How does a binder grip a surface where a little nonpolar area is ringed by charge? This site, on a DNA-binding response regulator from Nocardioidaceae, sets leucines, a valine and a threonine among glutamates and arginines. Burying nonpolar atoms generally pays, but polar groups that lose their water need new partners.

The target sequence: MISVLLADGHDVVRVGVRTVLQPEPDIEVVGEARTAAEARPLIATLRPDVLILDAHLPDSSGVALCREALAIKSDIRCMILATDADDEVMSQAIMAGAAGYVLKQIEATSLVSGVRLVASGHTLFDPEAAAKVVHNVEERRRMHEVVAELTPQQRRILVLLAEGISNRQIADRLVLAEKTVKNHITGLLAKLGVSHRTQAALMASQLLEDGVVPRPAPPADDTRQVKGPGPNGGPVPPHPRGPAPSRASNRSR

The starting binder, a nanobody: EVQLVESGGGLVQPGGSLTLSCAASGFTVSTVVMAWYRQAPGKKRELVAGIYTSGRTYYMDSVKGRFTISRDNAKNSVYLQMNSLRAEDTAVYYCAAINPTELGEIYWGQGTLVTVSS

Residues are numbered sequentially along each chain, not by an antibody scheme. Every structure and every verdict on binding here comes from prediction, and none from measurement. Each candidate is made from, and compared with, the template, meaning the best design so far.

Q: What happens when we change binder tyrosine 58 to arginine in the CDR2 loop, and glycine 104 to asparagine in CDR3?

A: The modelled interface deteriorates sharply. In the template, Tyr58 hydrogen-bonds to the backbone of target Thr45 and rests against Thr45, Leu46 and Arg47, while Gly104 only grazes the target. The candidate cannot be placed reliably. Arginine may be repelled by target Arg47, but either substitution could be responsible.

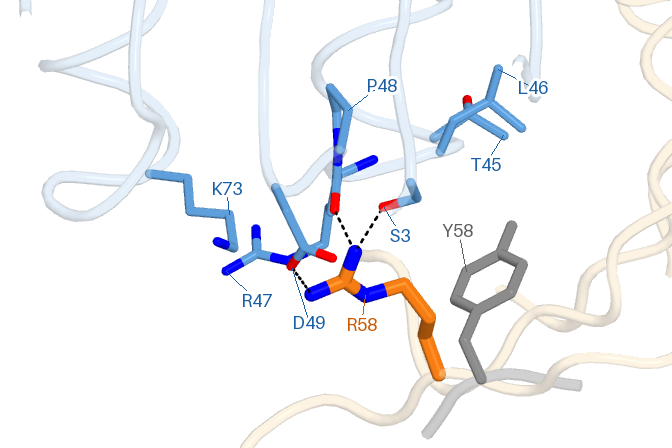
Binder tyrosine 58 (gray) to arginine (orange), with target residues in blue, including Thr45, Leu46 and Arg47. Only one of the repeated predictions is pictured each time, with dashes for its possible hydrogen bonds; the discussion ignores those that don't recur across predictions.

Q: What about binder leucine 103 to proline, in CDR3?

A: This is a better predicted binder and becomes the template. Leucine merely brushes target Glu38, whereas proline lies against target Arg14, Glu32 and Arg34, its backbone hydrogen-bonding to Arg34. Binder Val33 also reaches target Val30, and binder Asn99 bonds to the backbone of Glu32. Proline's ring restricts the backbone, so it plausibly favors a loop shape that fits here.

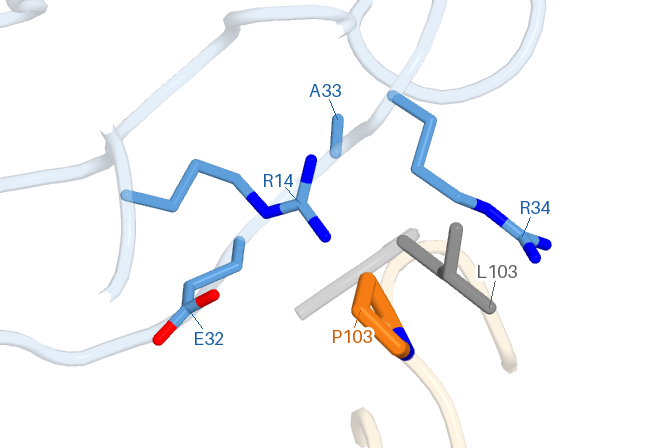
Binder leucine 103 to proline, beside target Arg14, Glu32, Ala33 and Arg34.

Q: How do binder tyrosine 58 to leucine and asparagine 99 to leucine, in CDR3, fare together?

A: They are predicted to destabilize the complex greatly. Leucine's side chain can replace neither the hydrogen bond from Tyr58 to target Thr45 nor that from Asn99 to target Glu32. Those losses are a possible cause, though no dependable structure emerges to check.

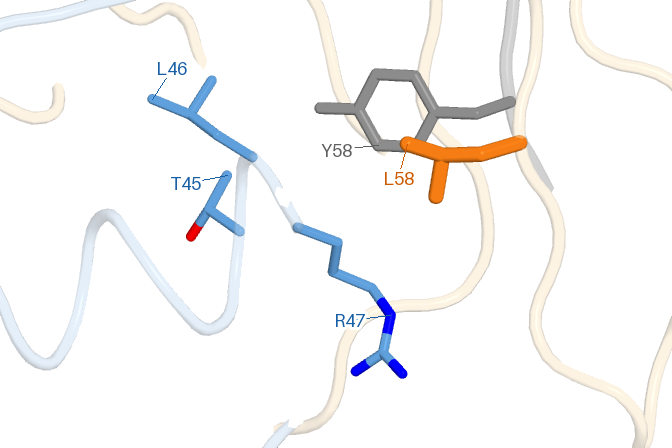
Binder tyrosine 58 to leucine, near target Thr45, Leu46 and Arg47.

Q: Suppose we change binder arginine 56 to tyrosine, in CDR2, and proline 103 to glycine?

A: The result is a far poorer predicted binder, with no convincing docked arrangement. Arg56 forms a salt bridge with target Asp49, and both touches target Met1 and bonds to its backbone. Tyrosine lacks the charge, and glycine probably loosens CDR3, but we cannot apportion the damage.

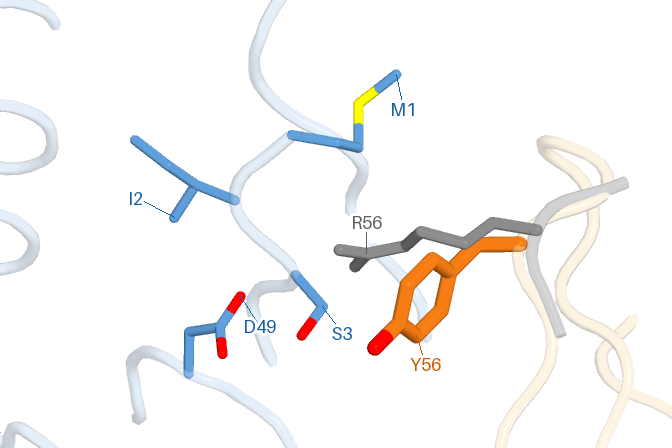
Binder arginine 56 to tyrosine, overlaid on the template's pose near target Met1 and Asp49.

Q: And if binder arginine 56 to tyrosine comes with asparagine 99 to valine?

A: Again the modelled interface deteriorates severely, and the binder's placement is uncertain. Pro103 is present, yet it does not compensate for side chains unable to pair a charge with target Asp49 or bond to the backbone of target Glu32. Either loss may matter.

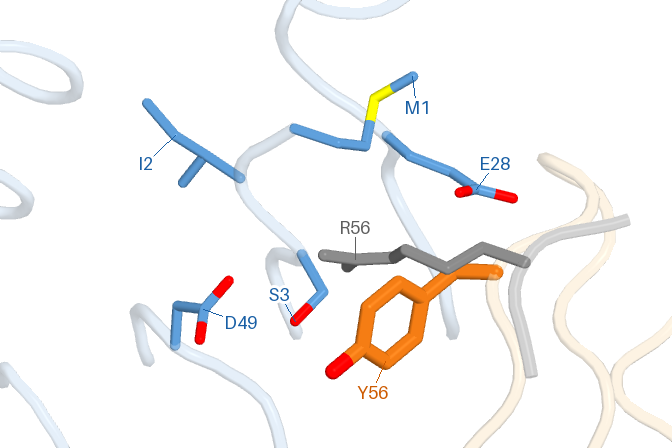
Binder arginine 56 to tyrosine, overlaid on the template's pose near target Met1, Glu28 and Asp49.

Q: What does binder proline 103 to aspartate do alone?

A: It is predicted to destabilize the complex greatly. An acid might seem suited to target Arg14 and Arg34, but aspartate finds no lasting partner. Binder Val33 also leaves target Val30, and binder Arg56 and Asn99 lose their bonds to the target backbone. The spread of these losses suggests that proline helps seat more than its own side chain.

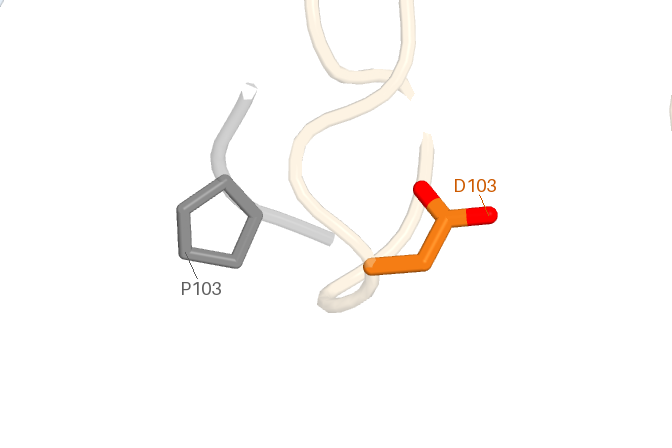
Binder proline 103 to aspartate, with no target residue near enough to draw.

Q: What follows from binder serine 54 to lysine, in CDR2, plus proline 103 to glutamate?

A: This candidate is a poorer predicted binder. Lysine keeps serine's backbone bond to target Glu28, loses the side-chain one, and reaches the backbone of target Gln22. Glutamate holds none of proline's contacts. The binder shifts, gaining hydrogen bonds to target Ser3 and Glu32 while its framework Tyr37 lets go of target Thr45. New hydrogen bonds need not mean a net gain.

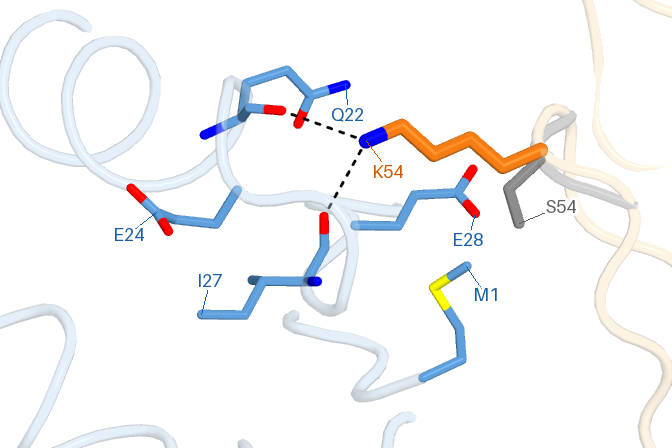
Binder serine 54 to lysine, with target residues including Gln22 and Glu28.

Q: How about binder tyrosine 58 to phenylalanine, with isoleucine 106 to valine in CDR3?

A: The modelled interface deteriorates steeply. Lacking the hydroxyl, Phe58 cannot bond to target Thr45, and it no longer rests on Leu46 and Arg47. Binder Ile106 fits against target Pro41 and Leu42, whereas the shorter valine only skims Leu42. Both conservative substitutions shed contacts, and their effects cannot be separated.

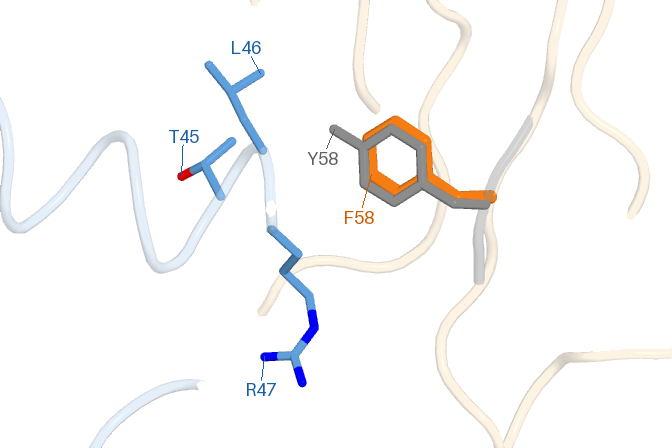
Binder tyrosine 58 to phenylalanine, beside target Thr45, Leu46 and Arg47.

Q: What if we change binder arginine 56 to leucine and proline 103 to arginine?

A: We get a much poorer predicted binder, without a trustworthy pose. Leucine cannot form the salt bridge to target Asp49, and arginine brings positive charge to where proline meets target Arg14 and Arg34. Both are plausible liabilities.

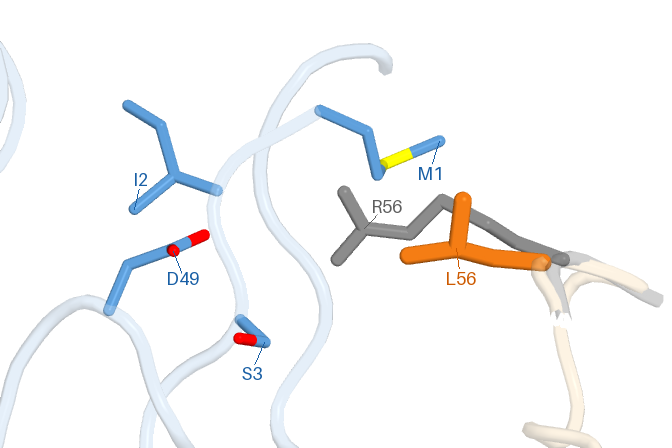
Binder arginine 56 to leucine, overlaid on the template's pose near target Met1 and Asp49.

Q: What comes of binder asparagine 99 to serine and isoleucine 106 to leucine?

A: The modelled interface improves, and both substitutions enter the template. The local contacts do not explain why: serine gives up the bond to target Glu32 and scarcely meets Gly31, while leucine leaves target Pro41 and Leu42. Elsewhere, binder Tyr52 gains a hydrogen bond to target Ser3. Binder Pro100 bonds through its backbone to target Arg18 and replaces binder Val33 against target Val30, though binder Pro103 loses its bond to Arg34. Perhaps CDR3 settles more favorably overall.

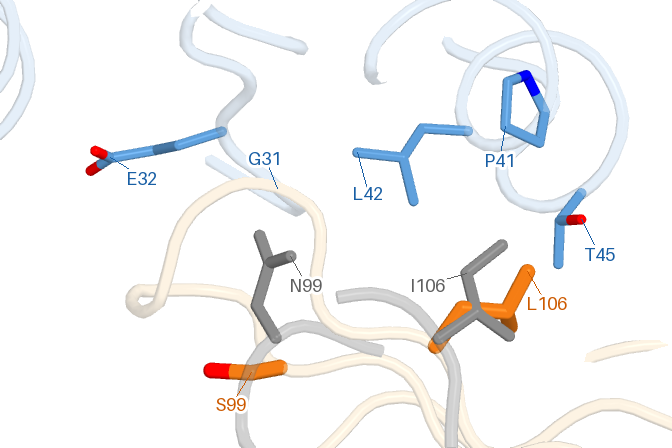
Binder asparagine 99 to serine and isoleucine 106 to leucine, near target Gly31, Glu32, Pro41 and Leu42.

Q: On this template, what does binder proline 103 to glutamate do?

A: It is predicted to destabilize the complex severely. Proline's fit against target Arg14, Glu32, Ala33 and Arg34 gives way to a salt bridge with Arg34, close to the like charge of target Glu38. The binder shifts, and its Tyr52 loses the Ser3 bond and Glu28 contact while gaining target Leu46. A salt bridge apparently cannot repay the lost fit.

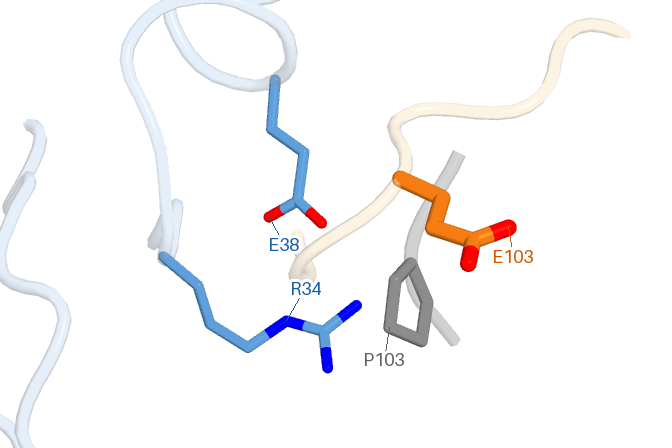
Binder proline 103 to glutamate, with target Arg34 and Glu38.

Q: And binder glutamate 102 to tyrosine together with proline 103 to leucine?

A: That makes a far poorer predicted binder. Position 102 hardly engages the target with either side chain, while Leu103 leans on target Glu38 instead of proline's partners. The other contacts change as they do with glutamate at 103, which suggests, without isolating it, that losing proline is the shared cause.

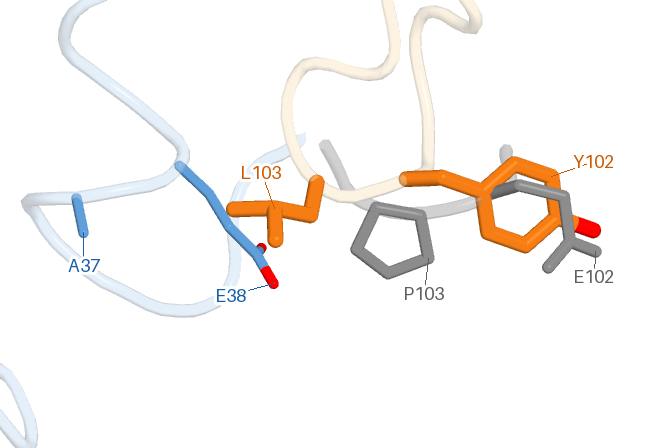
Binder glutamate 102 to tyrosine and proline 103 to leucine, near target Ala37 and Glu38.

Q: Suppose we change binder threonine 53 to valine, in CDR2, and leucine 106 to isoleucine?

A: The pair is predicted to stabilize the complex, and this candidate becomes the template. Valine loses threonine's side-chain hydrogen bond to target Glu28 but keeps the backbone one. Isoleucine regains target Pro41 and Leu42. That nonpolar contact may outweigh the lost bond, although neither substitution is tested alone.

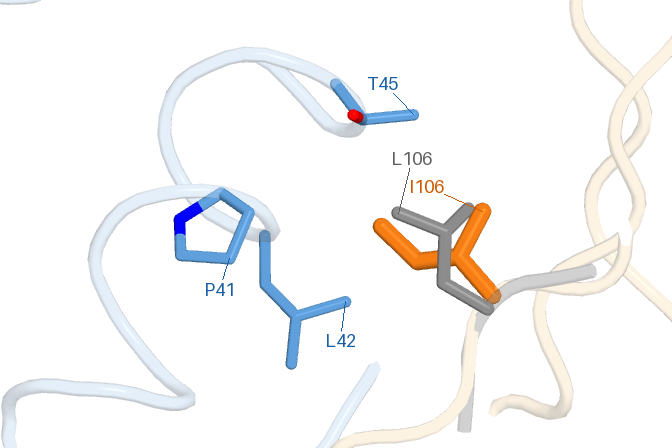
Binder leucine 106 to isoleucine, beside target Pro41, Leu42 and Thr45.

Q: What does binder tyrosine 58 to methionine do?

A: The modelled interface deteriorates greatly, so the template stands. Methionine still touches target Leu46 but loses Arg47 and the bond to Thr45. Binder Leu47 also parts from target Thr45, and binder Tyr52 loses its bond to the backbone of target Arg47. Nonpolar bulk seems insufficient without tyrosine's rigid ring and hydroxyl.

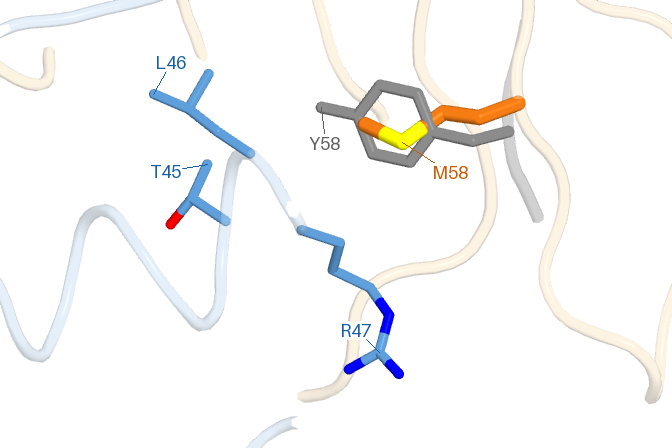
Binder tyrosine 58 to methionine, near target Thr45, Leu46 and Arg47.

The best design of the series, a far better predicted binder than the start, carries threonine 53 to valine, asparagine 99 to serine and leucine 103 to proline.

Its sequence: EVQLVESGGGLVQPGGSLTLSCAASGFTVSTVVMAWYRQAPGKKRELVAGIYVSGRTYYMDSVKGRFTISRDNAKNSVYLQMNSLRAEDTAVYYCAAISPTEPGEIYWGQGTLVTVSS

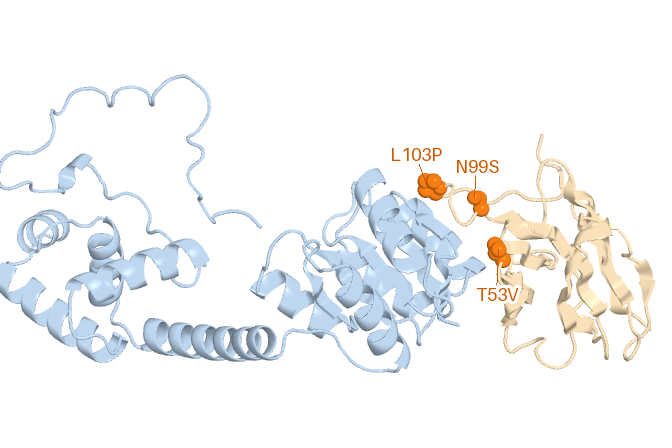
The final complex, with the target pale blue, the binder pale orange and side chains that differ from the start as orange spheres.

What, then, does this target want? In the binder's CDR2, the predictions favor tyrosines that combine packing with hydrogen bonding: Tyr58 against target Thr45 to Arg47, and Tyr52, which is never varied, across Ser3, Glu28 and Val30. They also favor keeping a small hydroxyl side chain at binder 54 for target Glu28 and arginine at binder 56 for target Asp49, though that evidence comes from paired substitutions. The binder's framework Tyr37, Leu47 and Met60 add support around target Thr45 and Arg47.

In CDR3, the clearest predicted preference is proline at 103, facing target Arg14 and Glu32 to Arg34. Serine at binder 99 and isoleucine at binder 106, the latter covering target Pro41 and Leu42, are less firmly supported, as is CDR2's Val53. The predictions argue against replacing binder Tyr58, even with a similarly sized nonpolar residue, and against trading Pro103 for a charge simply because an opposite charge lies nearby.